Fitting a minibinder to a Corynebacterium BON domain-containing protein

The site on this Corynebacterium BON domain-containing protein is built mostly from strands, with greasy side chains lying among charged ones. A binder has to cover the greasy ones without stripping water from a charge and leaving it unpartnered. Here a script proposes changes to a 63-residue minibinder, and each variant is compared with the working design, the best so far. All structures and outcomes are computed, and none has been confirmed by experiment.

Target sequence: MGLFDLLRGSAKPALTQLPDIARHVGVDKLAVHTAEEMVIITGSVQVADIILDAAHNNQAAVVAGPNAQIVLVPTKTDDLPVHDPNNGWLLPLSPALRSAITQRLMPKPCELELTERVGIIIE

Starting binder, which the modelling cannot place reliably on the target: MLSKEEFEKIKSLLAKKLPGDEFLRYVQIAPGIYVFFYKNAFAYVKINGEEFKISVIRREKEQ

Co-folded model of the target and the binder:
Amino acid sequence: MGLFDLLRGSAKPALTQLPDIARHVGVDKLAVHTAEEMVIITGSVQVADIILDAAHNNQAAVVAGPNAQIVLVPTKTDDLPVHDPNNGWLLPLSPALRSAITQRLMPKPCELELTERVGIIIE
Amino acid sequence: MLSKEEFEKIKSLLAKKLPGDEFLRYVQIAPGIYVFFYKNAFAYVKINGEEFKISVIRREKEQ
Repeated sequence: MGLFDLLRGSAKPALTQLPDIARHVGVDKLAVHTAEEMVIITGSVQVADIILDAAHNNQAAVVAGPNAQIVLVPTKTDDLPVHDPNNGWLLPLSPALRSAITQRLMPKPCELELTERVGIIIE
Repeated sequence: MLSKEEFEKIKSLLAKKLPGDEFLRYVQIAPGIYVFFYKNAFAYVKINGEEFKISVIRREKEQ
């Protein structure tokens, strides 16, 4: 038991290395706040464009603002958003979140609850 | 922390945007930024001096 834990412990989890990032985009406005169990993303229309593209292609993407960063990570499960000190907010593109994005997010000013855990405000 | 005057002003503005909805509570999430929770929505409120920027996010209802 201890020896197998040591061997697994020596393999770094994916948290310190991201999957292949299909798109890495700097944006002029991006903020991420938490309110209880919800993560609220605020940004420009450019942010909506990047999120739409990542969801449509089910690919990893980084949205980097002046004071905040989101890493969109395709997942097969409904994982929770996680703040990583090196990469910012890791936002799982779960099937539920992908579906909400592709059906409801538009590249224009809007305010949406995408899932119970993710809200977005495009200005 | 909101003054009584700020709180009542924001609730009055939100009552117009969310007629008939029930206010539950508010929290401060950053300096000058608040979230007001309602039964069927929440409001992101940013205060800049005497100006208020309000974004209302309505909860989705499955049909």

Q: What does F37→D/F42→Q, in the binder's second and third strands, do to the starting design?

A: Predicted affinity is lower. Two aromatic rings give way to polar groups, but neither design has a dependable pose, so no contact can explain the result. The starting sequence remains the working design.

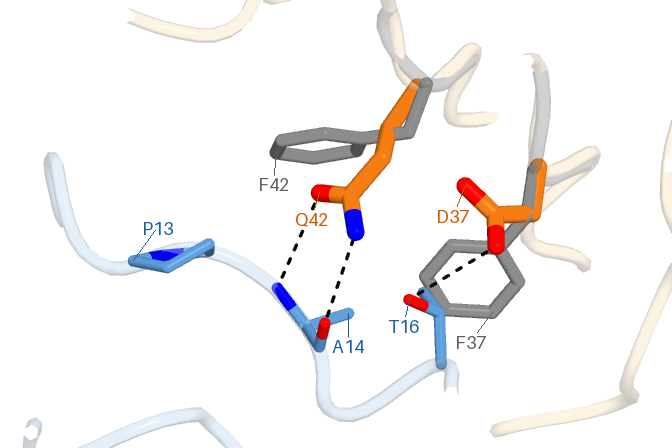
F37→D/F42→Q near target P13, A14 and T16, with the old binder laid onto the new pose, old side chains gray, new ones orange and target residues blue. Throughout, dashed lines are the polar contacts of just the one model drawn; the text follows the consensus of the predictions, so the two can differ.

Q: What follows from I29→V, in the first strand?

A: Predicted affinity increases, and this becomes the working design. The binder now takes a definite position, with V29 against target H33 and A35. Valine keeps isoleucine's strand-friendly branching with one carbon fewer, which may let the surfaces meet more easily, though there is no earlier pose to compare.

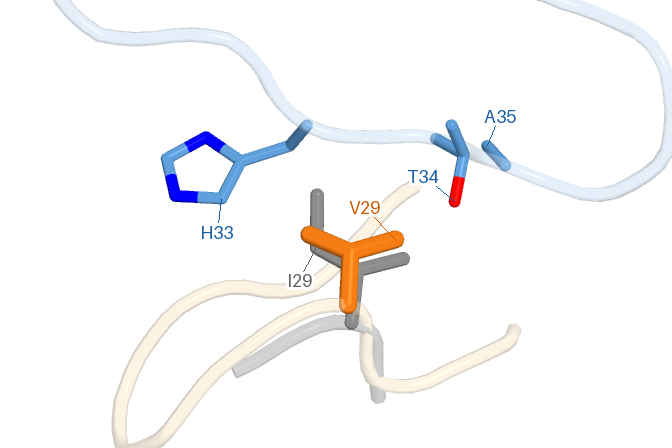
I29→V with target H33, T34 and A35.

Q: How does F37→K/F42→Y fare?

A: Predicted affinity is about the same, and the changes are not kept. Binder F37 lies against target A35 and E36, whereas lysine reaches only E36. Binder F42 covers target M38 and I40, whereas tyrosine keeps only M38. Meanwhile binder V35 and I57 pick up target I40, and I57 trades target E111 for G119. This repacking may offset the losses.

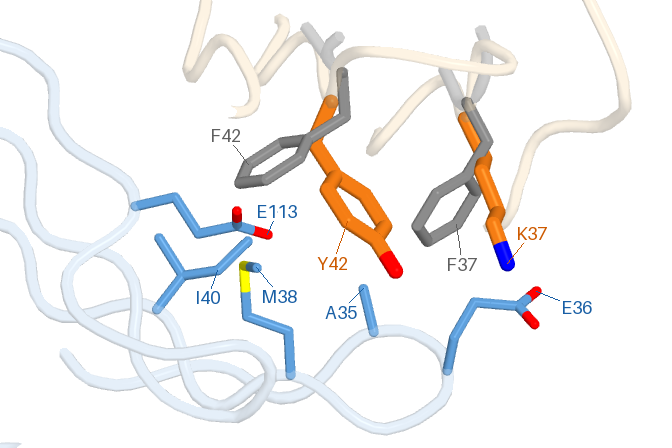
F37→K/F42→Y with target A35, E36, M38, I40 and E113.

Q: What about Y44→I/I57→F, in the third and fourth strands?

A: Predicted affinity decreases sharply, and no reliable pose remains. In the working design, Y44 hydrogen-bonds to target H33 and rests on I40, T42 and I121, while binder I57 nestles against target E111, L112, E113 and I121. Isoleucine cannot make the hydrogen bond, and phenylalanine may be too bulky for its place. Either could be responsible, and both are dropped.

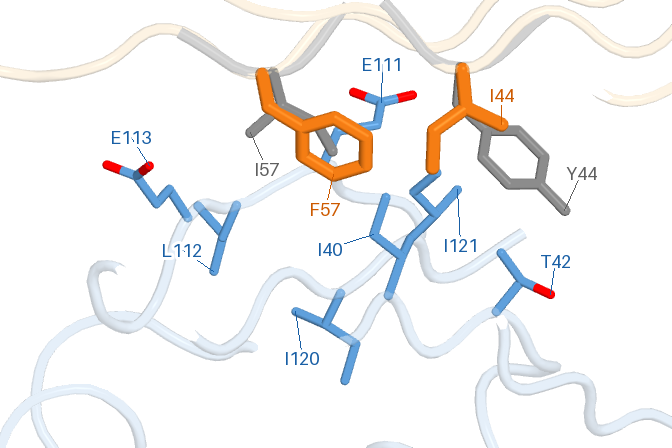
Y44→I/I57→F laid onto the earlier pose, with target I40, T42, E111, L112, E113, I120 and I121.

Q: What happens with V35→I in the second strand and E60→Q in the tail loop?

A: The pair is predicted to impair binding and is set aside. Binder I35 adds target I40 to valine's contact with A35, but binder Y44 loses I40, as though displaced. Q60 replaces glutamate's salt bridge to target R104 with a hydrogen bond and keeps the backbone bond to target E113. Binder R59 also loses its salt bridge to E113.

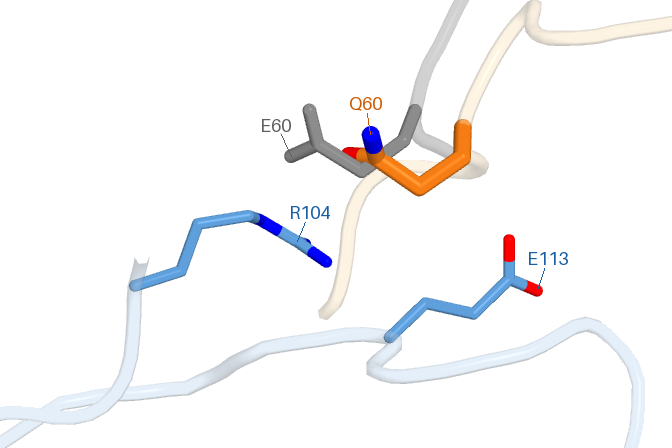
E60→Q with target R104 and E113.

Q: And if the same loop change comes in Y44→K/E60→Q?

A: Predicted affinity is much higher, and both changes enter the working design. K44 gives up tyrosine's contacts with target H33 and I40, hydrogen-bonds to T42 and still lies along I121. Lysine's flexible carbon chain and polar tip plausibly suit this partly greasy spot, and its charge may suit an acid-rich target. Binder Q60 stays against target R104 and bonded through its backbone to E113, while binder R59 again loses its salt bridge. The contrast with the previous variant points toward K44, although neither change is tested alone.

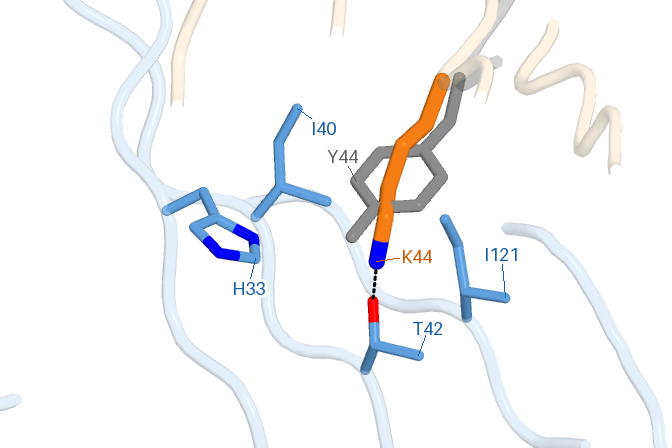
Y44→K with target H33, I40, T42 and I121.

Q: What is the effect of Q63→N, at the binder's C-terminus?

A: Predicted affinity is essentially unchanged. Neither amide makes lasting contact with the target, so shortening the side chain probably alters little. Q63 stays.

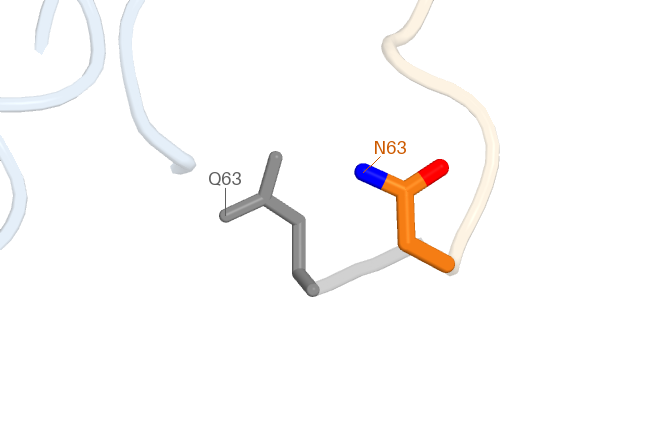
Q63→N with the old binder laid onto the new pose and no target residue close enough to draw.

Q: How does F42→V/I57→Y compare with the working design?

A: Predicted affinity is far lower, and the binder has no settled placement. Valine probably cannot span target M38 and I40 as binder F42 does, while tyrosine puts a large ring where compact I57 fits against the target's E111–E113 strand. Neither change is retained.

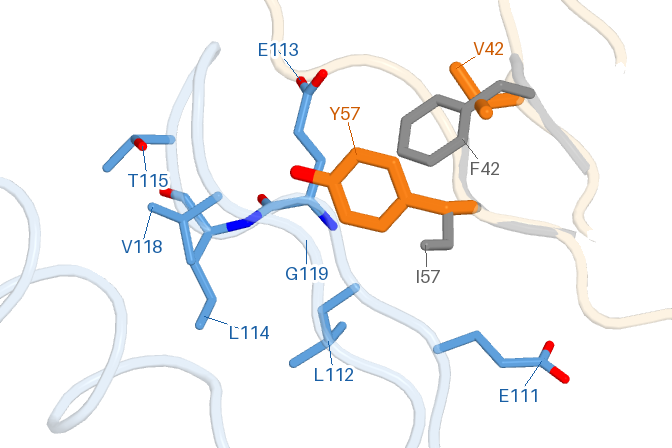
F42→V/I57→Y laid onto the earlier pose, with target E111, L112, E113, L114, T115, V118 and G119.

Q: What comes of K44→A/V56→A?

A: Predicted affinity falls steeply, and the pose becomes uncertain. Alanine lacks both the tip with which binder K44 bonds to target T42 and the chain that covers I121. Binder V56 only grazes target E111, but alanine is a poorer strand former and might loosen the binder's own sheet. The variant is discarded.

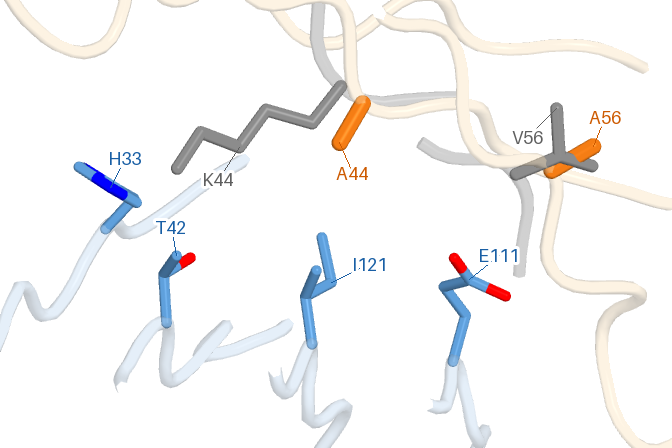
K44→A/V56→A with target H33, T42, E111 and I121.

Q: What do S55→H/E62→R, in the fourth strand and the tail, bring?

A: They are predicted to improve binding, and both are carried forward. Binder S55 touches target E111 and I121. Histidine keeps these, extends to target E123 and hydrogen-bonds to both glutamates, as a ring with two nitrogens can. Binder position 62 has no persistent contact before or after. H55 is thus the likelier contributor, though R62 could help by making the binder more positive.

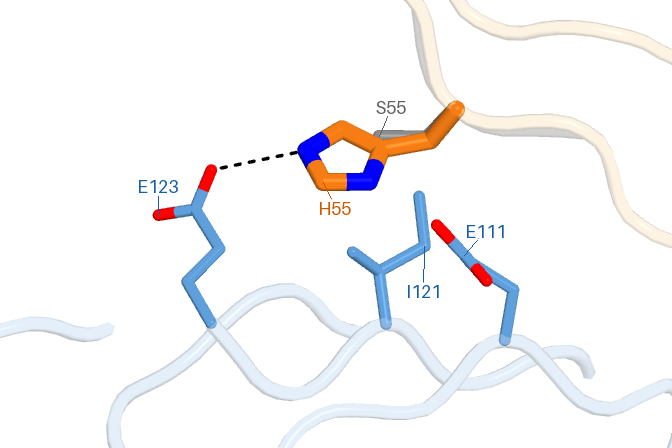
S55→H with target E111, I121 and E123.

Q: What results from F37→K/Q60→R?

A: Predicted affinity decreases, so the working design stands. Binder K37 forms salt bridges with target E36 and E37 but leaves A35. Binder Q60, by now modelled with a hydrogen bond to target R104, becomes an arginine that sets positive charge beside positive charge, a likely penalty. Packing also shifts: binder V29, F42 and I57 lose target A35, I40 and E111 respectively, while V35 and I57 gain target I40, and I57 gains G119.

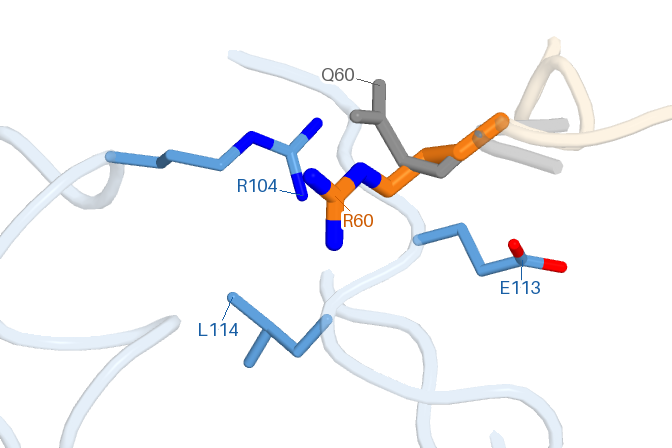
Q60→R with target R104, E113 and L114.

Q: Where does K44→Y/I57→F lead?

A: Predicted affinity is much lower, and the pair is rejected. Binder Y44 bonds to target H33 in place of T42 and covers I40 and I121. Binder F57 keeps target E111, L112 and I121 but loses E113. Binder F42 slides from target I40 to E113, and Q60 loses its backbone bond to E113. This suggests that a ring at 57 pries the strands apart, consistent with both earlier variants carrying one there.

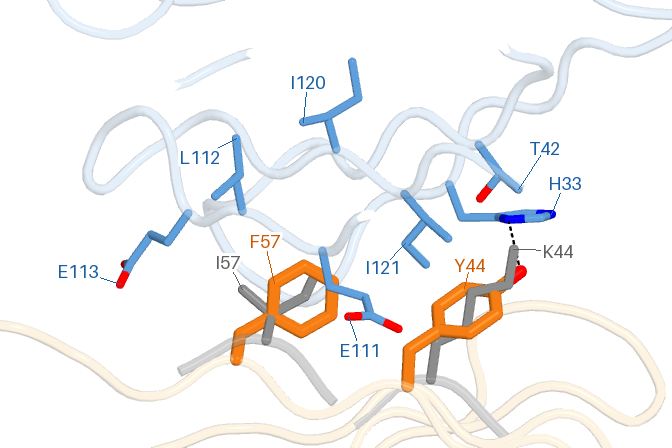
K44→Y/I57→F with target H33, T42, E111, L112, E113, I120 and I121.

Q: How about F37→N/Q60→Y?

A: This variant is predicted to impair binding and goes no further. Binder N37 touches target E36 but not A35. Binder Y60 still rests on target R104 and keeps the backbone bond to E113, but lacks glutamine's hydrogen bond to the arginine. Binder F42 also loses target I40, and I57 loses E111. The cost may be spread over these small losses.

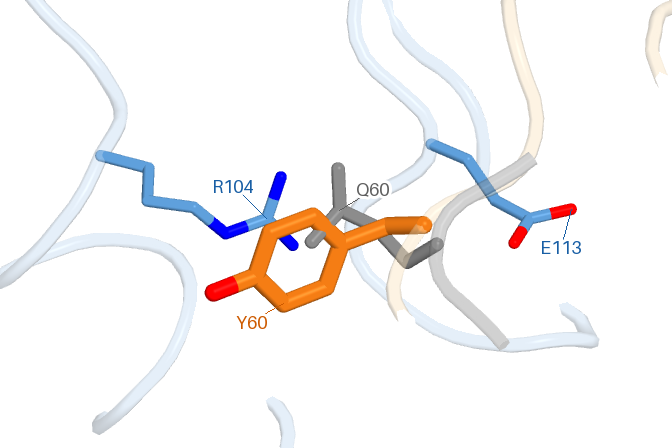
Q60→Y with target R104 and E113.

Q: What does F42→S/V56→Y do?

A: Predicted affinity decreases greatly, with no trustworthy pose. Small, polar serine offers little to target M38 and I40, which binder F42 covers. Position 56 is peripheral to the interface, though tyrosine there could disturb the binder itself. Both original residues stay.

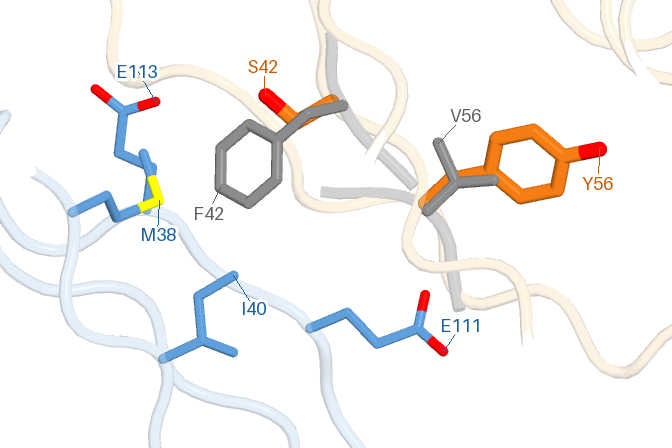
F42→S/V56→Y with target M38, I40, E111 and E113.

Q: What happens when K44→Y/Q60→E restores two starting residues?

A: Predicted affinity is lower, so K44 and Q60 remain. Binder Y44 again exchanges the bond to target T42 for one to H33, keeping I121, and binder E60 regains its salt bridge to target R104. That bridge is evidently not enough to favor the old pair. The drop is milder than with K44→Y/I57→F, which adds to the suspicion about a ring at 57.

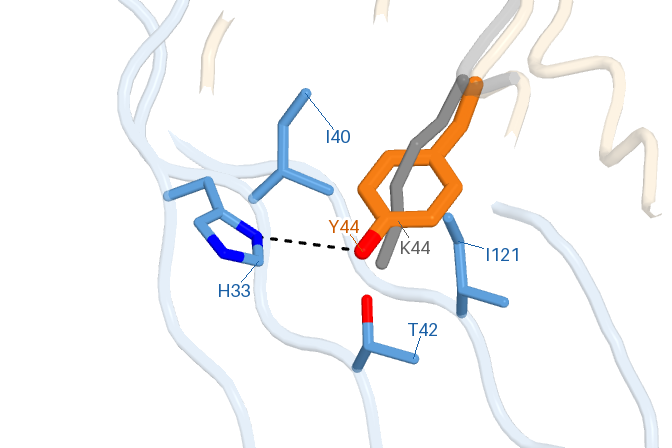
K44→Y with target H33, I40, T42 and I121.

Q: How does F37→K/I57→V turn out?

A: Predicted affinity decreases, and neither change is adopted. Binder V57 touches the same target residues as isoleucine, though it may fill the space less fully. Binder K37 gives up target A35 and forms a salt bridge with E36, and binder R59 regains its bridge to target E113. The new charge pairs apparently do not repay the lost nonpolar surface.

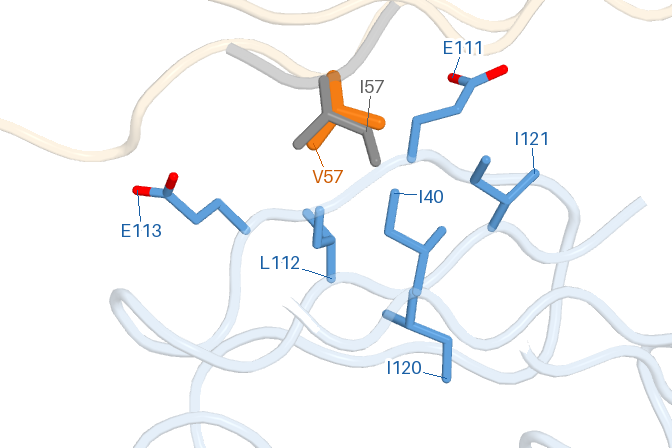
I57→V with target I40, E111, L112, E113, I120 and I121.

Q: What is the outcome of F37→Y/R58→I?

A: Predicted affinity is far lower, and the variant is dropped. Binder Y37 keeps phenylalanine's contacts with target A35 and E36, and position 58 only brushes target E113 either way, so the contacts do not explain the loss. Removing a positive charge near an acidic strand is one possible cause.

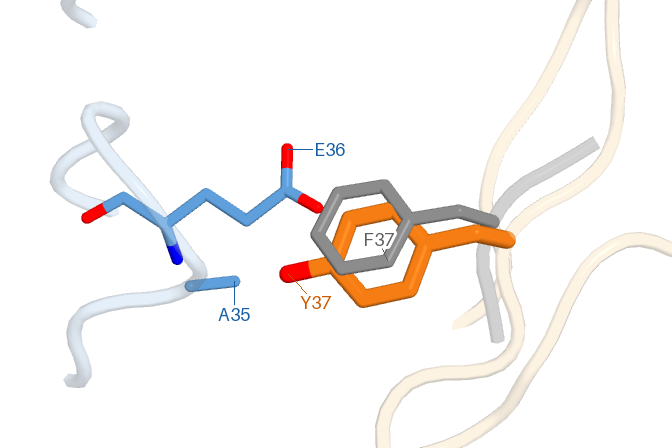
F37→Y with target A35 and E36.

Q: What follows from V27→E, in the first strand?

A: The change is predicted to impair binding, and V27 stays. Valine lightly touches target A35 and E36, and glutamate adds only a glancing contact with target T34. It probably suffers from bringing a negative charge close to E36.

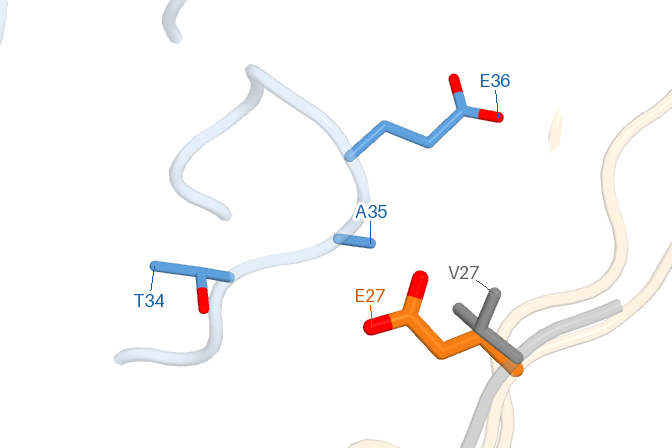
V27→E with target T34, A35 and E36.

The best design overall carries I29→V/Y44→K/S55→H/E60→Q/E62→R. Its predicted affinity is far higher than the starting design's, and its interface is modelled with confidence.

Final sequence: MLSKEEFEKIKSLLAKKLPGDEFLRYVQVAPGIYVFFYKNAFAKVKINGEEFKIHVIRRQKRQ

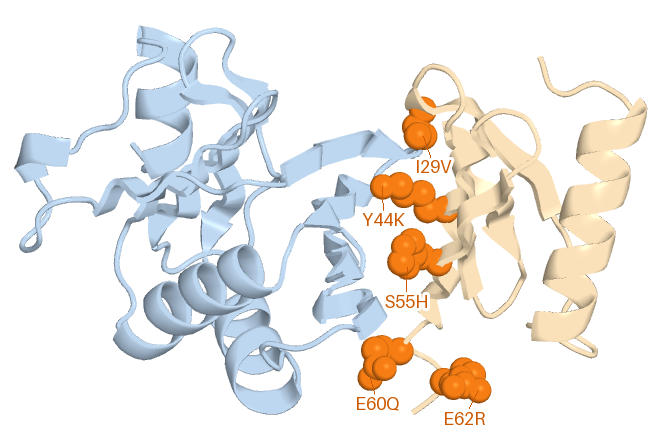
The final complex, with the target pale blue, the binder pale orange and side chains that differ from the start as orange spheres.

For this target, the predictions favor a nonpolar center across the binder's strands. Isoleucine at 57 fits against target E111–E113 and I121, and phenylalanine at 42 covers target M38 and I40. Valines at 29 and 35 and phenylalanine at 37 gather around target A35. Around this center they favor hydrogen-bond donors and positive charges: binder K44 for target T42, binder H55 for target E111 and E123, and binder R25 and K53 in salt bridges with target E36 and E123 respectively. At 60, neutral glutamine suits target R104 while its backbone holds target E113.

The predictions disfavor a ring at 57, a small side chain at 42, loss of the polar tip at 44, arginine at 60 and an acid at 27, although all but the last are inferred from paired changes. They also give no reason to trade the packing of binder F37 for a salt bridge.